Designing a nanobody against a cyanobacterial VapC toxin

The target is a VapC family toxin from a type II toxin-antitoxin system of Cyanophyceae. The site is largely helical, mixing hydrophobic side chains with charged and polar ones.

Target sequence: MPIWRNFEFFEVPCIRFLTNRSSGVLAKFWTVPRREIVMCDVVKAELFHGAWKSQRREENLRIYRQFCDQYVSLPFDGRAAETFGQVKANLERRGLIIGAYDLQIASIALANDLVLVTHNVKEFSRVDGLRWTDWE

Starting nanobody: QVQLQESGGGSVQAGGSLRLSCVASGSDSPFFLMDWYRQAPGKQRELVAGILINGVPFYGDFVKGRFTISRDNAKNTVYLQMDSLKPEDTAVYYCAARPLDFDDPDYPYWGHGTQVTVSS

Predicted starting complex, target first:
Amino acid sequence: MPIWRNFEFFEVPCIRFLTNRSSGVLAKFWTVPRREIVMCDVVKAELFHGAWKSQRREENLRIYRQFCDQYVSLPFDGRAAETFGQVKANLERRGLIIGAYDLQIASIALANDLVLVTHNVKEFSRVDGLRWTDWE
Amino acid sequence: QVQLQESGGGSVQAGGSLRLSCVASGSDSPFFLMDWYRQAPGKQRELVAGILINGVPFYGDFVKGRFTISRDNAKNTVYLQMDSLKPEDTAVYYCAARPLDFDDPDYPYWGHGTQVTVSS
Repeated sequence: MPIWRNFEFFEVPCIRFLTNRSSGVLAKFWTVPRREIVMCDVVKAELFHGAWKSQRREENLRIYRQFCDQYVSLPFDGRAAETFGQVKANLERRGLIIGAYDLQIASIALANDLVLVTHNVKEFSRVDGLRWTDWE
Repeated sequence: QVQLQESGGGSVQAGGSLRLSCVASGSDSPFFLMDWYRQAPGKQRELVAGILINGVPFYGDFVKGRFTISRDNAKNTVYLQMDSLKPEDTAVYYCAARPLDFDDPDYPYWGHGTQVTVSS
């Protein structure tokens, strides 16, 4: 008798574009169902910074709003803030440092029990307990 | 190297339809955004339509439901279905593509263009 198991849905947090025109990220990105991708507001801030400094600012703002609106986006909230304190203290005890934006992204992923998709393995591998994968 | 090749242009009577295609070669993966722009003689290039990698389309204001953009990521191809064509739609139509790039969100890749002529 076959036993049916529900497909386990996983939500992949924030897609962080770490290098310019990496084809590997985009090749995998469109094959993953939208509901399995979660963004975070810190990554959105980086996208909007790029739009605000671009030559086609208004067009790029509209494009990025429409793109981001397709995904659930997690804030840096109170639970992420507590996690941030724990992670930062842990890194400091180990003599390690990661960038402030990356620390916030990691804290959101940890607080929500998500897998972070990143090519910035050097920094994110320093964070204890963080699950990450590289789509490159 | 990436190359964009438009096709499907031509001459048509007002009220007619055309379907433009643009194939990207030299890239093994789809682009974050692919667009159609047009330029009539003596005018500035203007956005006709764009479509994101996940299928979300955008249209220039003048389109008003007459054009439909779509893409086939497996074929690295973007399409523009143009219905209810008017003489003012006469222009060279250009395909453009860009990756997702936080540092440079402008378009590095453009096609050579295809002529669309709509006669009364």

All structures and binding effects here come from computation, not measurement. Numbering runs sequentially along each chain, not by an antibody scheme. Each variant is made from and compared with the parent sequence, the best design so far, and every replacement is in the binder.

1. Leu100 in CDR3 grazes target Leu26, Leu47 and Tyr64. Is Leu100 to Phe favourable or unfavourable for binding? Unfavourable, by prediction. The variant has no reliable pose, so crowding by the ring is only a guess.

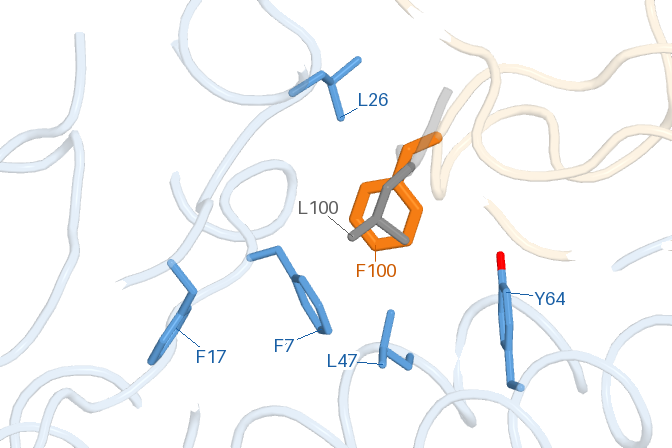
Leu100 to Phe near target Leu26, Leu47 and Tyr64, with the old side chain gray, the new one orange and target residues blue. Only one of the repeated predictions is pictured each time, with dashes for its possible hydrogen bonds; the discussion ignores those that don't recur across predictions.

2. Asp104 in CDR3 makes no lasting target contact. Claim: Asp104 to Gly gives a better binder. Agree or disagree? Disagree; predicted binding is worse. The pose is uncertain, and glycine may make the loop too flexible.

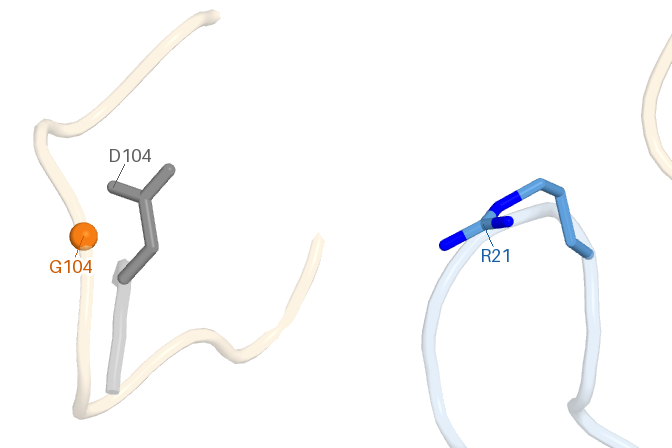
Asp104 to Gly near target Arg21.

3. Phe32 in CDR1 rests against target Tyr64 and Phe67. In CDR3, Asp101 brushes target Asn20 and Tyr64, and Asp106 target Gln55 and Arg56. Do Phe32 to Val, Asp101 to Ser and Asp106 to Ser compromise binding? Yes, severely, in the prediction. No dependable pose emerges. Lost aromatic packing is plausible, but no replacement is isolated.

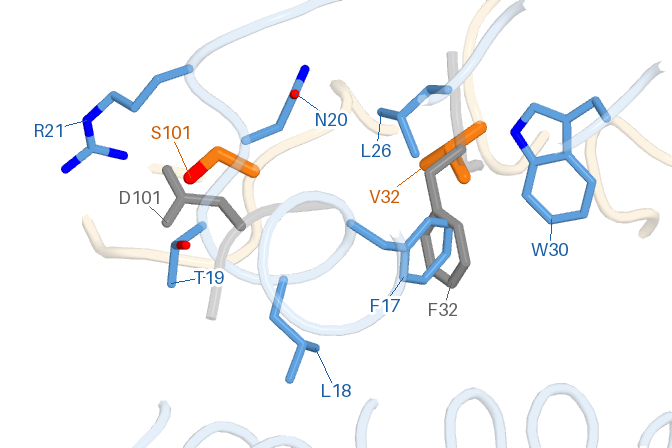
Phe32 to Val and Asp101 to Ser, with target Asn20, Leu26 and Trp30.

4. Pro99 in CDR3 just reaches target Arg21. Say we engineer Pro99 to Trp: gain, loss or no real change? No real change is predicted. Tryptophan lies against target Arg21 and Leu26, but binder Tyr37 loses its hydrogen bond to target Arg56, perhaps offsetting the added packing.

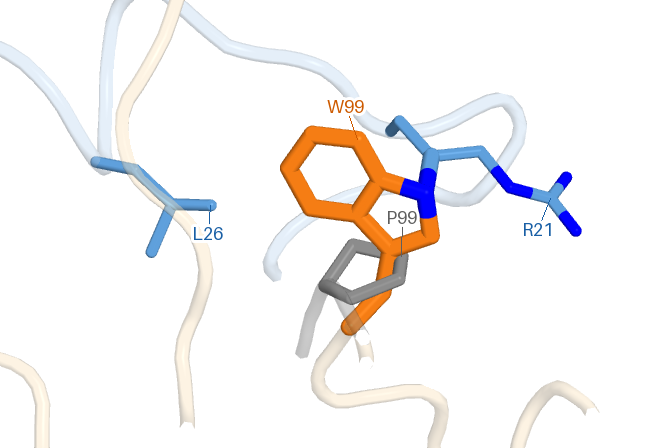
Pro99 to Trp beside target Arg21 and Leu26.

5. Leu52 in CDR2 sits against target Phe67. In CDR3, Asp103 skims target Lys53, and Tyr107 target Glu59 and Ile63. Is binding impaired by Leu52 to Ser, Asp103 to Val and Tyr107 to Phe? Yes, predicted binding falls sharply. The pose is unreliable. Serine may forfeit a hydrophobic contact, though any of the three could be responsible.

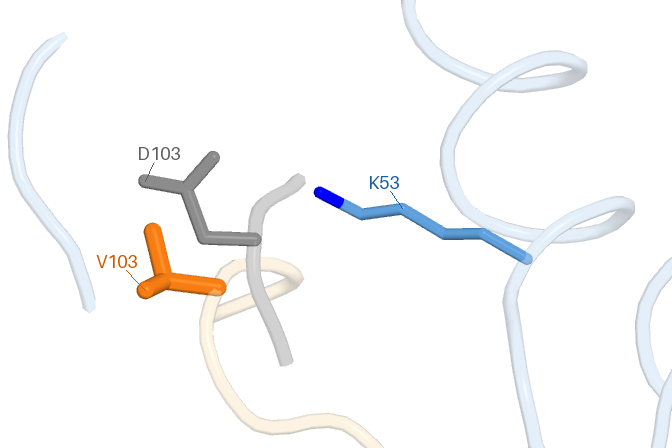
Asp103 to Val near target Lys53, with the variant laid onto the earlier design's pose.

6. Pro105 in CDR3 meets target Ser54 and Asn60. Would you expect Pro105 to Val to loosen the binder's hold? No, the modelled hold is about the same. Valine makes no lasting contact, but binder Leu100 settles against target Leu18 and Tyr64, possibly compensating.

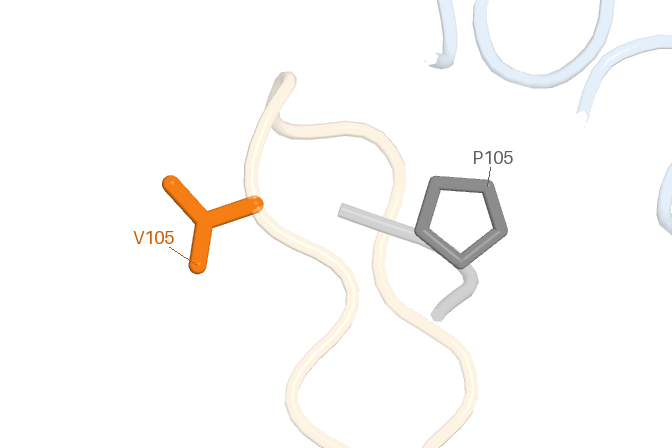
Pro105 to Val, with the old binder laid onto the new pose and no target residue close enough to draw.

7. Tyr107 lightly touches target Glu59 and Ile63. Is Tyr107 to His favourable or unfavourable? Favourable, by prediction, and this becomes the parent sequence. Histidine has no stable target contact, while binder Pro30 gains packing against target Leu26 and Ala27. The benefit may be indirect.

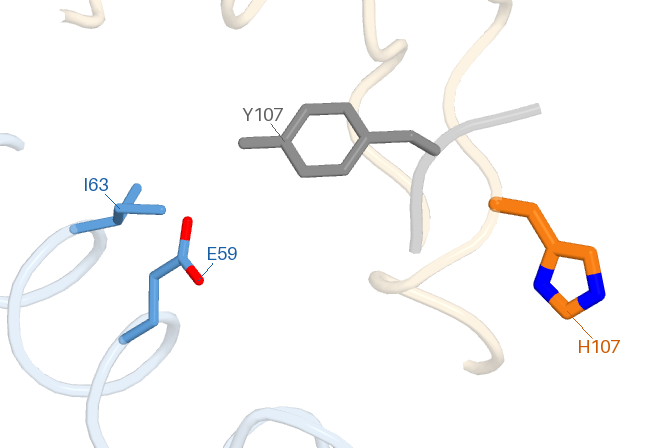
Tyr107 to His near target Glu59 and Ile63.

8. Phe58 in CDR2 lies against target Arg62, Ile63 and Gln66. Claim: Phe58 to Lys improves on the parent sequence. Agree or disagree? Disagree; computed binding is far worse. Lysine keeps the Gln66 contact but leaves Ile63 and brings positive charge near Arg62. Repulsion and lost packing probably both contribute.

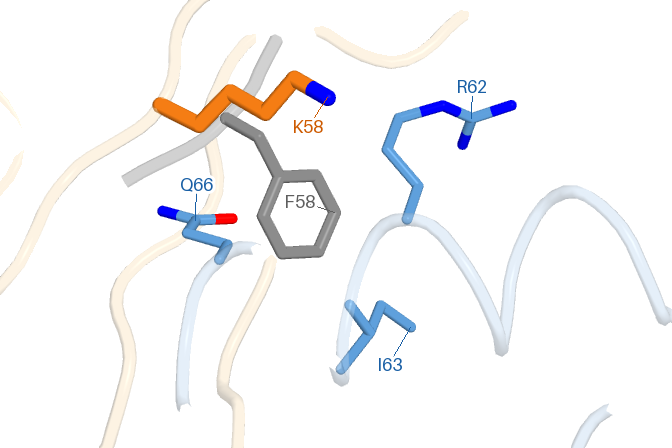
Phe58 to Lys beside target Arg62, Ile63 and Gln66.

9. Ser29 in CDR1 hydrogen-bonds to the backbone of target Ser23 and touches Ala27. Phe102 in CDR3 contacts target Val43, Glu46 and Leu47, and Phe58 sits as before. Do Ser29 to Leu, Phe58 to Trp and Phe102 to Glu compromise binding? Yes, heavily, in the prediction. Leucine's backbone bonds to Ser23 and tryptophan retains Ile63 and Gln66, but glutamate trades packing for a like charge near Glu46. That repulsion is a likely, unisolated cause.

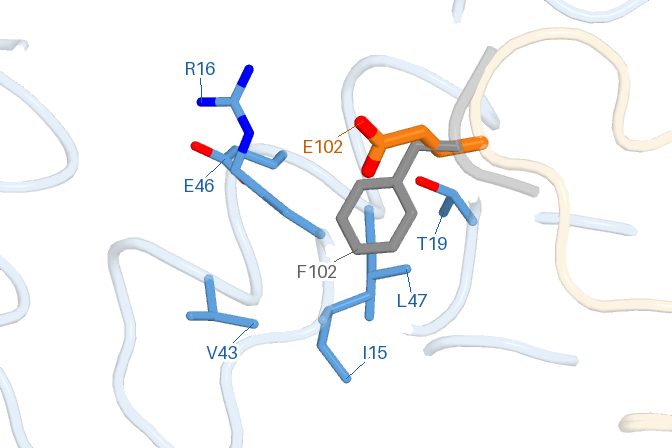
Phe102 to Glu near target Val43, Glu46 and Leu47.

10. Pro108 in CDR3 grazes target Arg56. Say we introduce Pro108 to Arg: gain, loss or no real change? A predicted gain, giving a new parent sequence. Arginine lies along Arg56 and forms a salt bridge with target Glu59, as binder Arg98 now does too. Pairing with this acid apparently outweighs the like charge of Arg56.

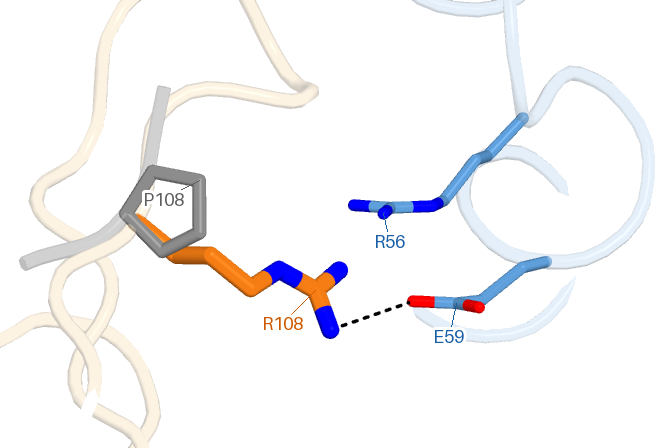
Pro108 to Arg beside target Arg56 and Glu59.

11. Pro105 now nestles against target Gly50, Ser54, Asn60 and Tyr64. Is binding impaired by Pro105 to Gly? Yes, the model finds it weaker. Glycine only brushes Asn60 and Tyr64, and binder Asp106 loses its hydrogen bond to Asn60. Since valine was tolerated earlier without steady contacts, backbone flexibility may matter more than lost packing.

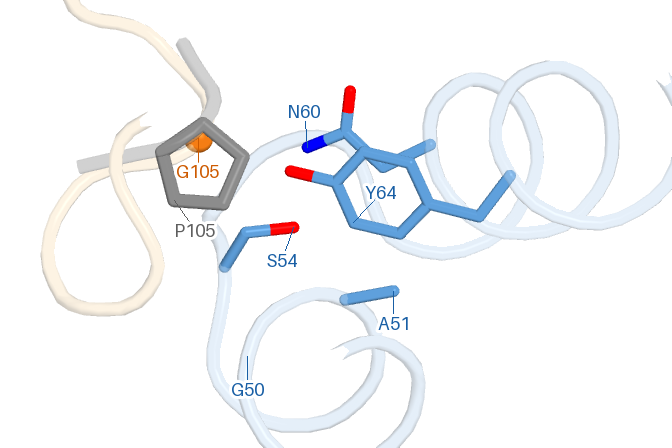
Pro105 to Gly near target Gly50, Ser54, Asn60 and Tyr64.

12. Phe102 rests on target Glu46 and Leu47. Would you expect Phe102 to Tyr to loosen the hold? No, the predicted hold is essentially unchanged. Tyrosine keeps Leu47 and meets target Phe17, hydrogen-bonding to its backbone. This seems an even exchange for the Glu46 contact.

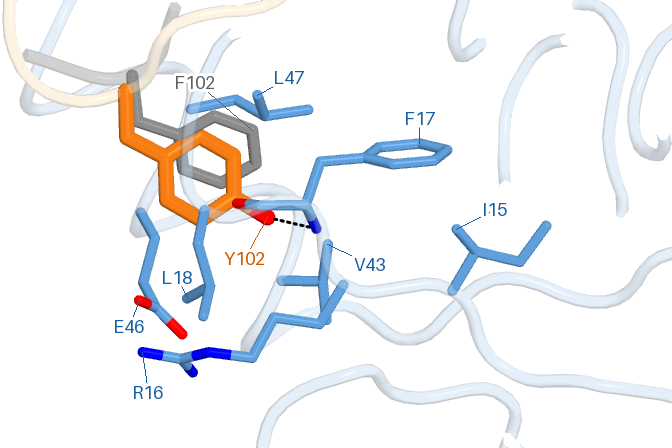
Phe102 to Tyr among target Phe17, Glu46 and Leu47.

13. With Phe102 still against target Glu46 and Leu47, is Phe102 to Trp favourable or unfavourable? Neither; it looks neutral in the model. Tryptophan keeps both contacts and adds target Ile15 and Val43. The site appears to accept a larger ring without rewarding it.

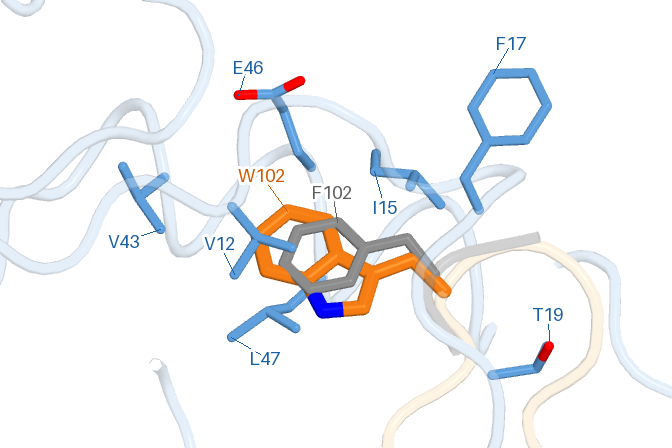
Phe102 to Trp among target Ile15, Val43, Glu46 and Leu47.

14. Leu52 contacts target Gln66 and Phe67, while Asp28 in CDR1 and His107 have no steady partners. Claim: Asp28 to Thr, Leu52 to Ile and His107 to Tyr give a better binder. Agree or disagree? Disagree; predicted binding is about equal. Threonine stays free, isoleucine meets target Ile63 and Phe67, and tyrosine reaches target Arg21. Position 52 stays hydrophobic, which may help, though opposing effects could cancel.

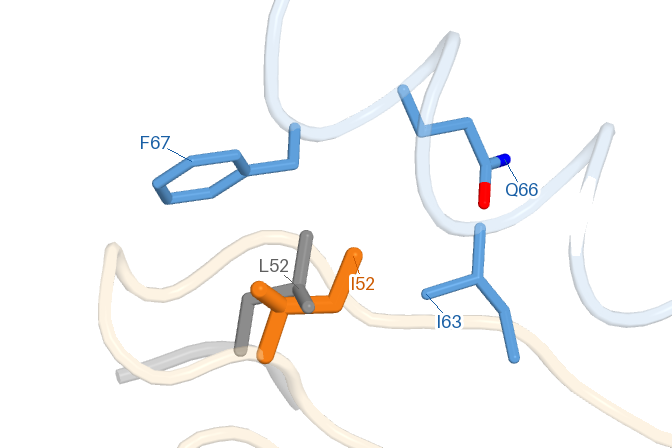
Leu52 to Ile beside target Ile63, Gln66 and Phe67.

15. Arg98 in CDR3 forms a salt bridge with target Glu59 and a hydrogen bond with Asn60. Does Arg98 to Phe compromise binding? Yes, predicted binding weakens. Phenylalanine makes neither bond and merely skims target Tyr64, and binder Arg108 also loses its bridge to Glu59. Leaving that acid unpaired probably explains the loss.

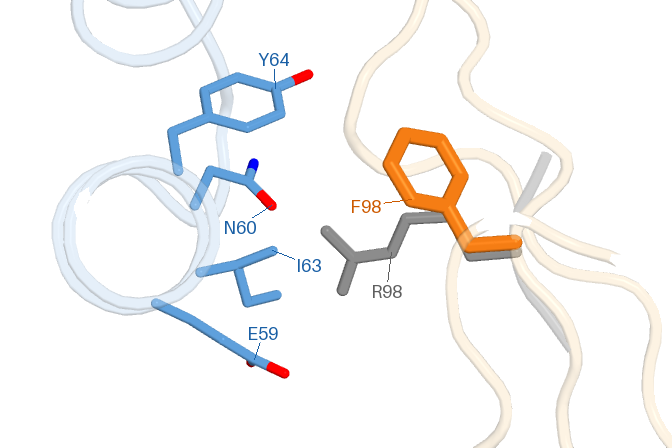
Arg98 to Phe near target Glu59, Asn60 and Tyr64.

16. Val56 in CDR2 touches target Gln70, Phe58 touches target Gln66, and Asp101 touches target Thr19. Say we combine Val56 to Ile, Phe58 to Asp and Asp101 to Asn: gain, loss or no real change? A large predicted loss. Isoleucine keeps Gln70, aspartate forms a salt bridge with target Arg62, and asparagine only grazes Thr19 and Tyr64. Binder Asn54 loses its hydrogen bond to target Tyr71. As with lysine, removing the ring at 58 may be costly, though it is not isolated here.

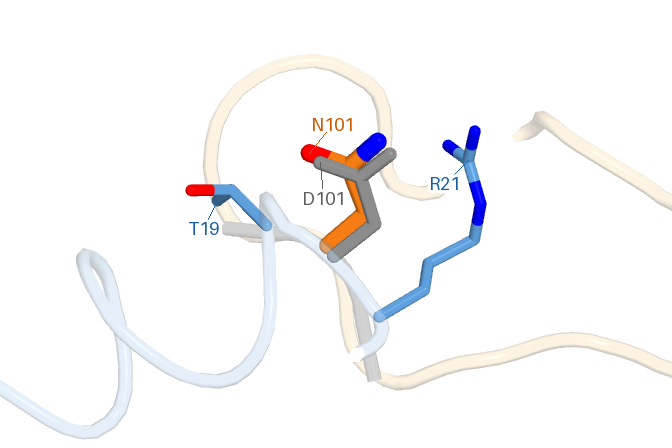
Asp101 to Asn near target Thr19 and Arg21.

17. Pro105 still sits against target Gly50, Ser54, Asn60 and Tyr64. Is binding impaired by Pro105 to Ala? No, predicted binding is preserved. Alanine keeps Asn60 and Tyr64 and, like valine, probably restrains the backbone better than glycine.

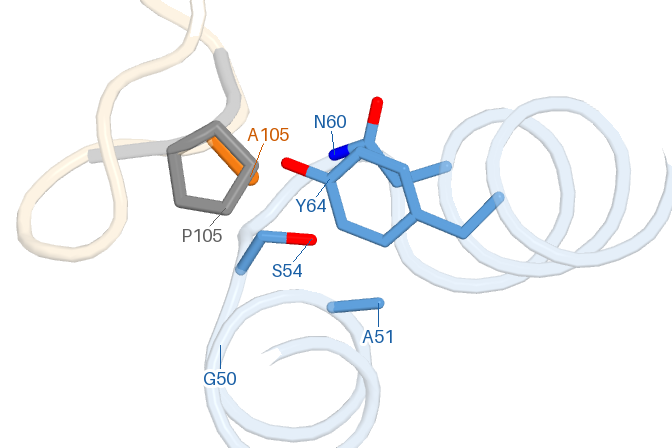
Pro105 to Ala near target Gly50, Ser54, Asn60 and Tyr64.

18. Asp28 and the CDR2 residue Pro57 lack steady target contacts, while Phe102 rests on target Glu46 and Leu47. Would you expect Asp28 to Thr, Pro57 to Thr and Phe102 to Tyr to loosen the hold? No, they are predicted to tighten it, and all are kept. Neither threonine engages the target, tyrosine retains both contacts, and binder Ala74 meets target Trp30. That contact also appears in neutral and weaker variants, and Tyr102 alone was neutral, so the contacts do not explain the gain.

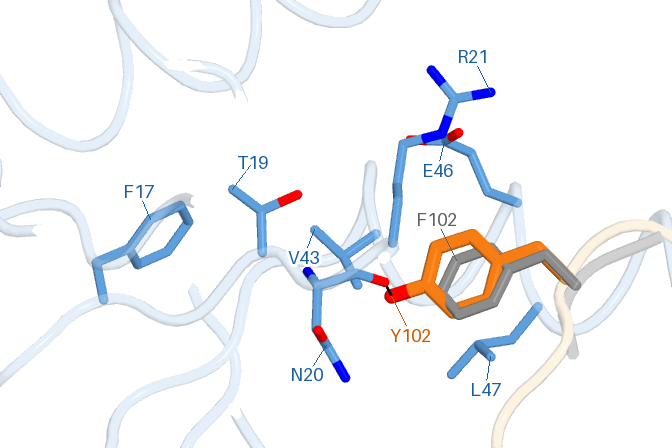
Phe102 to Tyr near target Val43, Glu46 and Leu47.

The best design overall carries Thr28, Thr57, Tyr102, His107 and Arg108. It is predicted to bind far better than the starting nanobody, with moderate confidence in its interface.

Final sequence: QVQLQESGGGSVQAGGSLRLSCVASGSTSPFFLMDWYRQAPGKQRELVAGILINGVTFYGDFVKGRFTISRDNAKNTVYLQMDSLKPEDTAVYYCAARPLDYDDPDHRYWGHGTQVTVSS

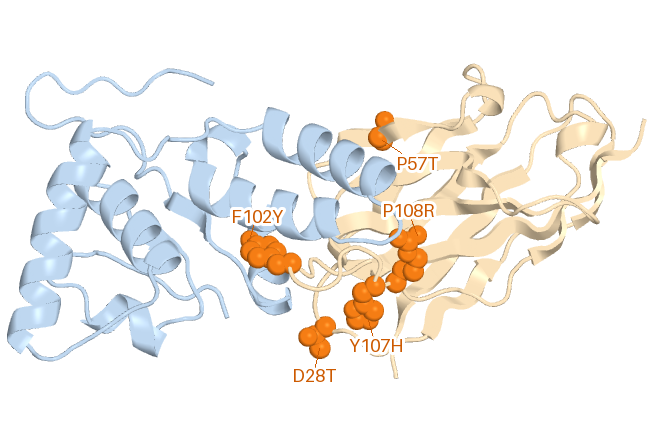
The final complex, with the target pale blue, the binder pale orange and side chains that differ from the start as orange spheres.

The predictions favour hydrophobic cover for the target's helices. Binder Pro30 and Ile53 lie against target Leu26 and Trp30, while binder Phe32, Leu52 and Phe58 together cover target Ile63, Tyr64 and Phe67. Binder position 102 suits an aromatic ring against target Leu47, with Phe, Tyr and Trp about equal.

On the polar side, they favour arginines at binder positions 98 and 108, paired with target Glu59. Binder Asp106 adds hydrogen bonds around target Gln55, Arg56 and Asn60, and position 105 accepts Pro, Ala or Val.

They disfavour glycine at binder positions 104 and 105, phenylalanine at 98 and 100, and lysine at 58. Combined replacements also suggest, less firmly, avoiding acids at 58 and 102 and smaller side chains at 32 and 52.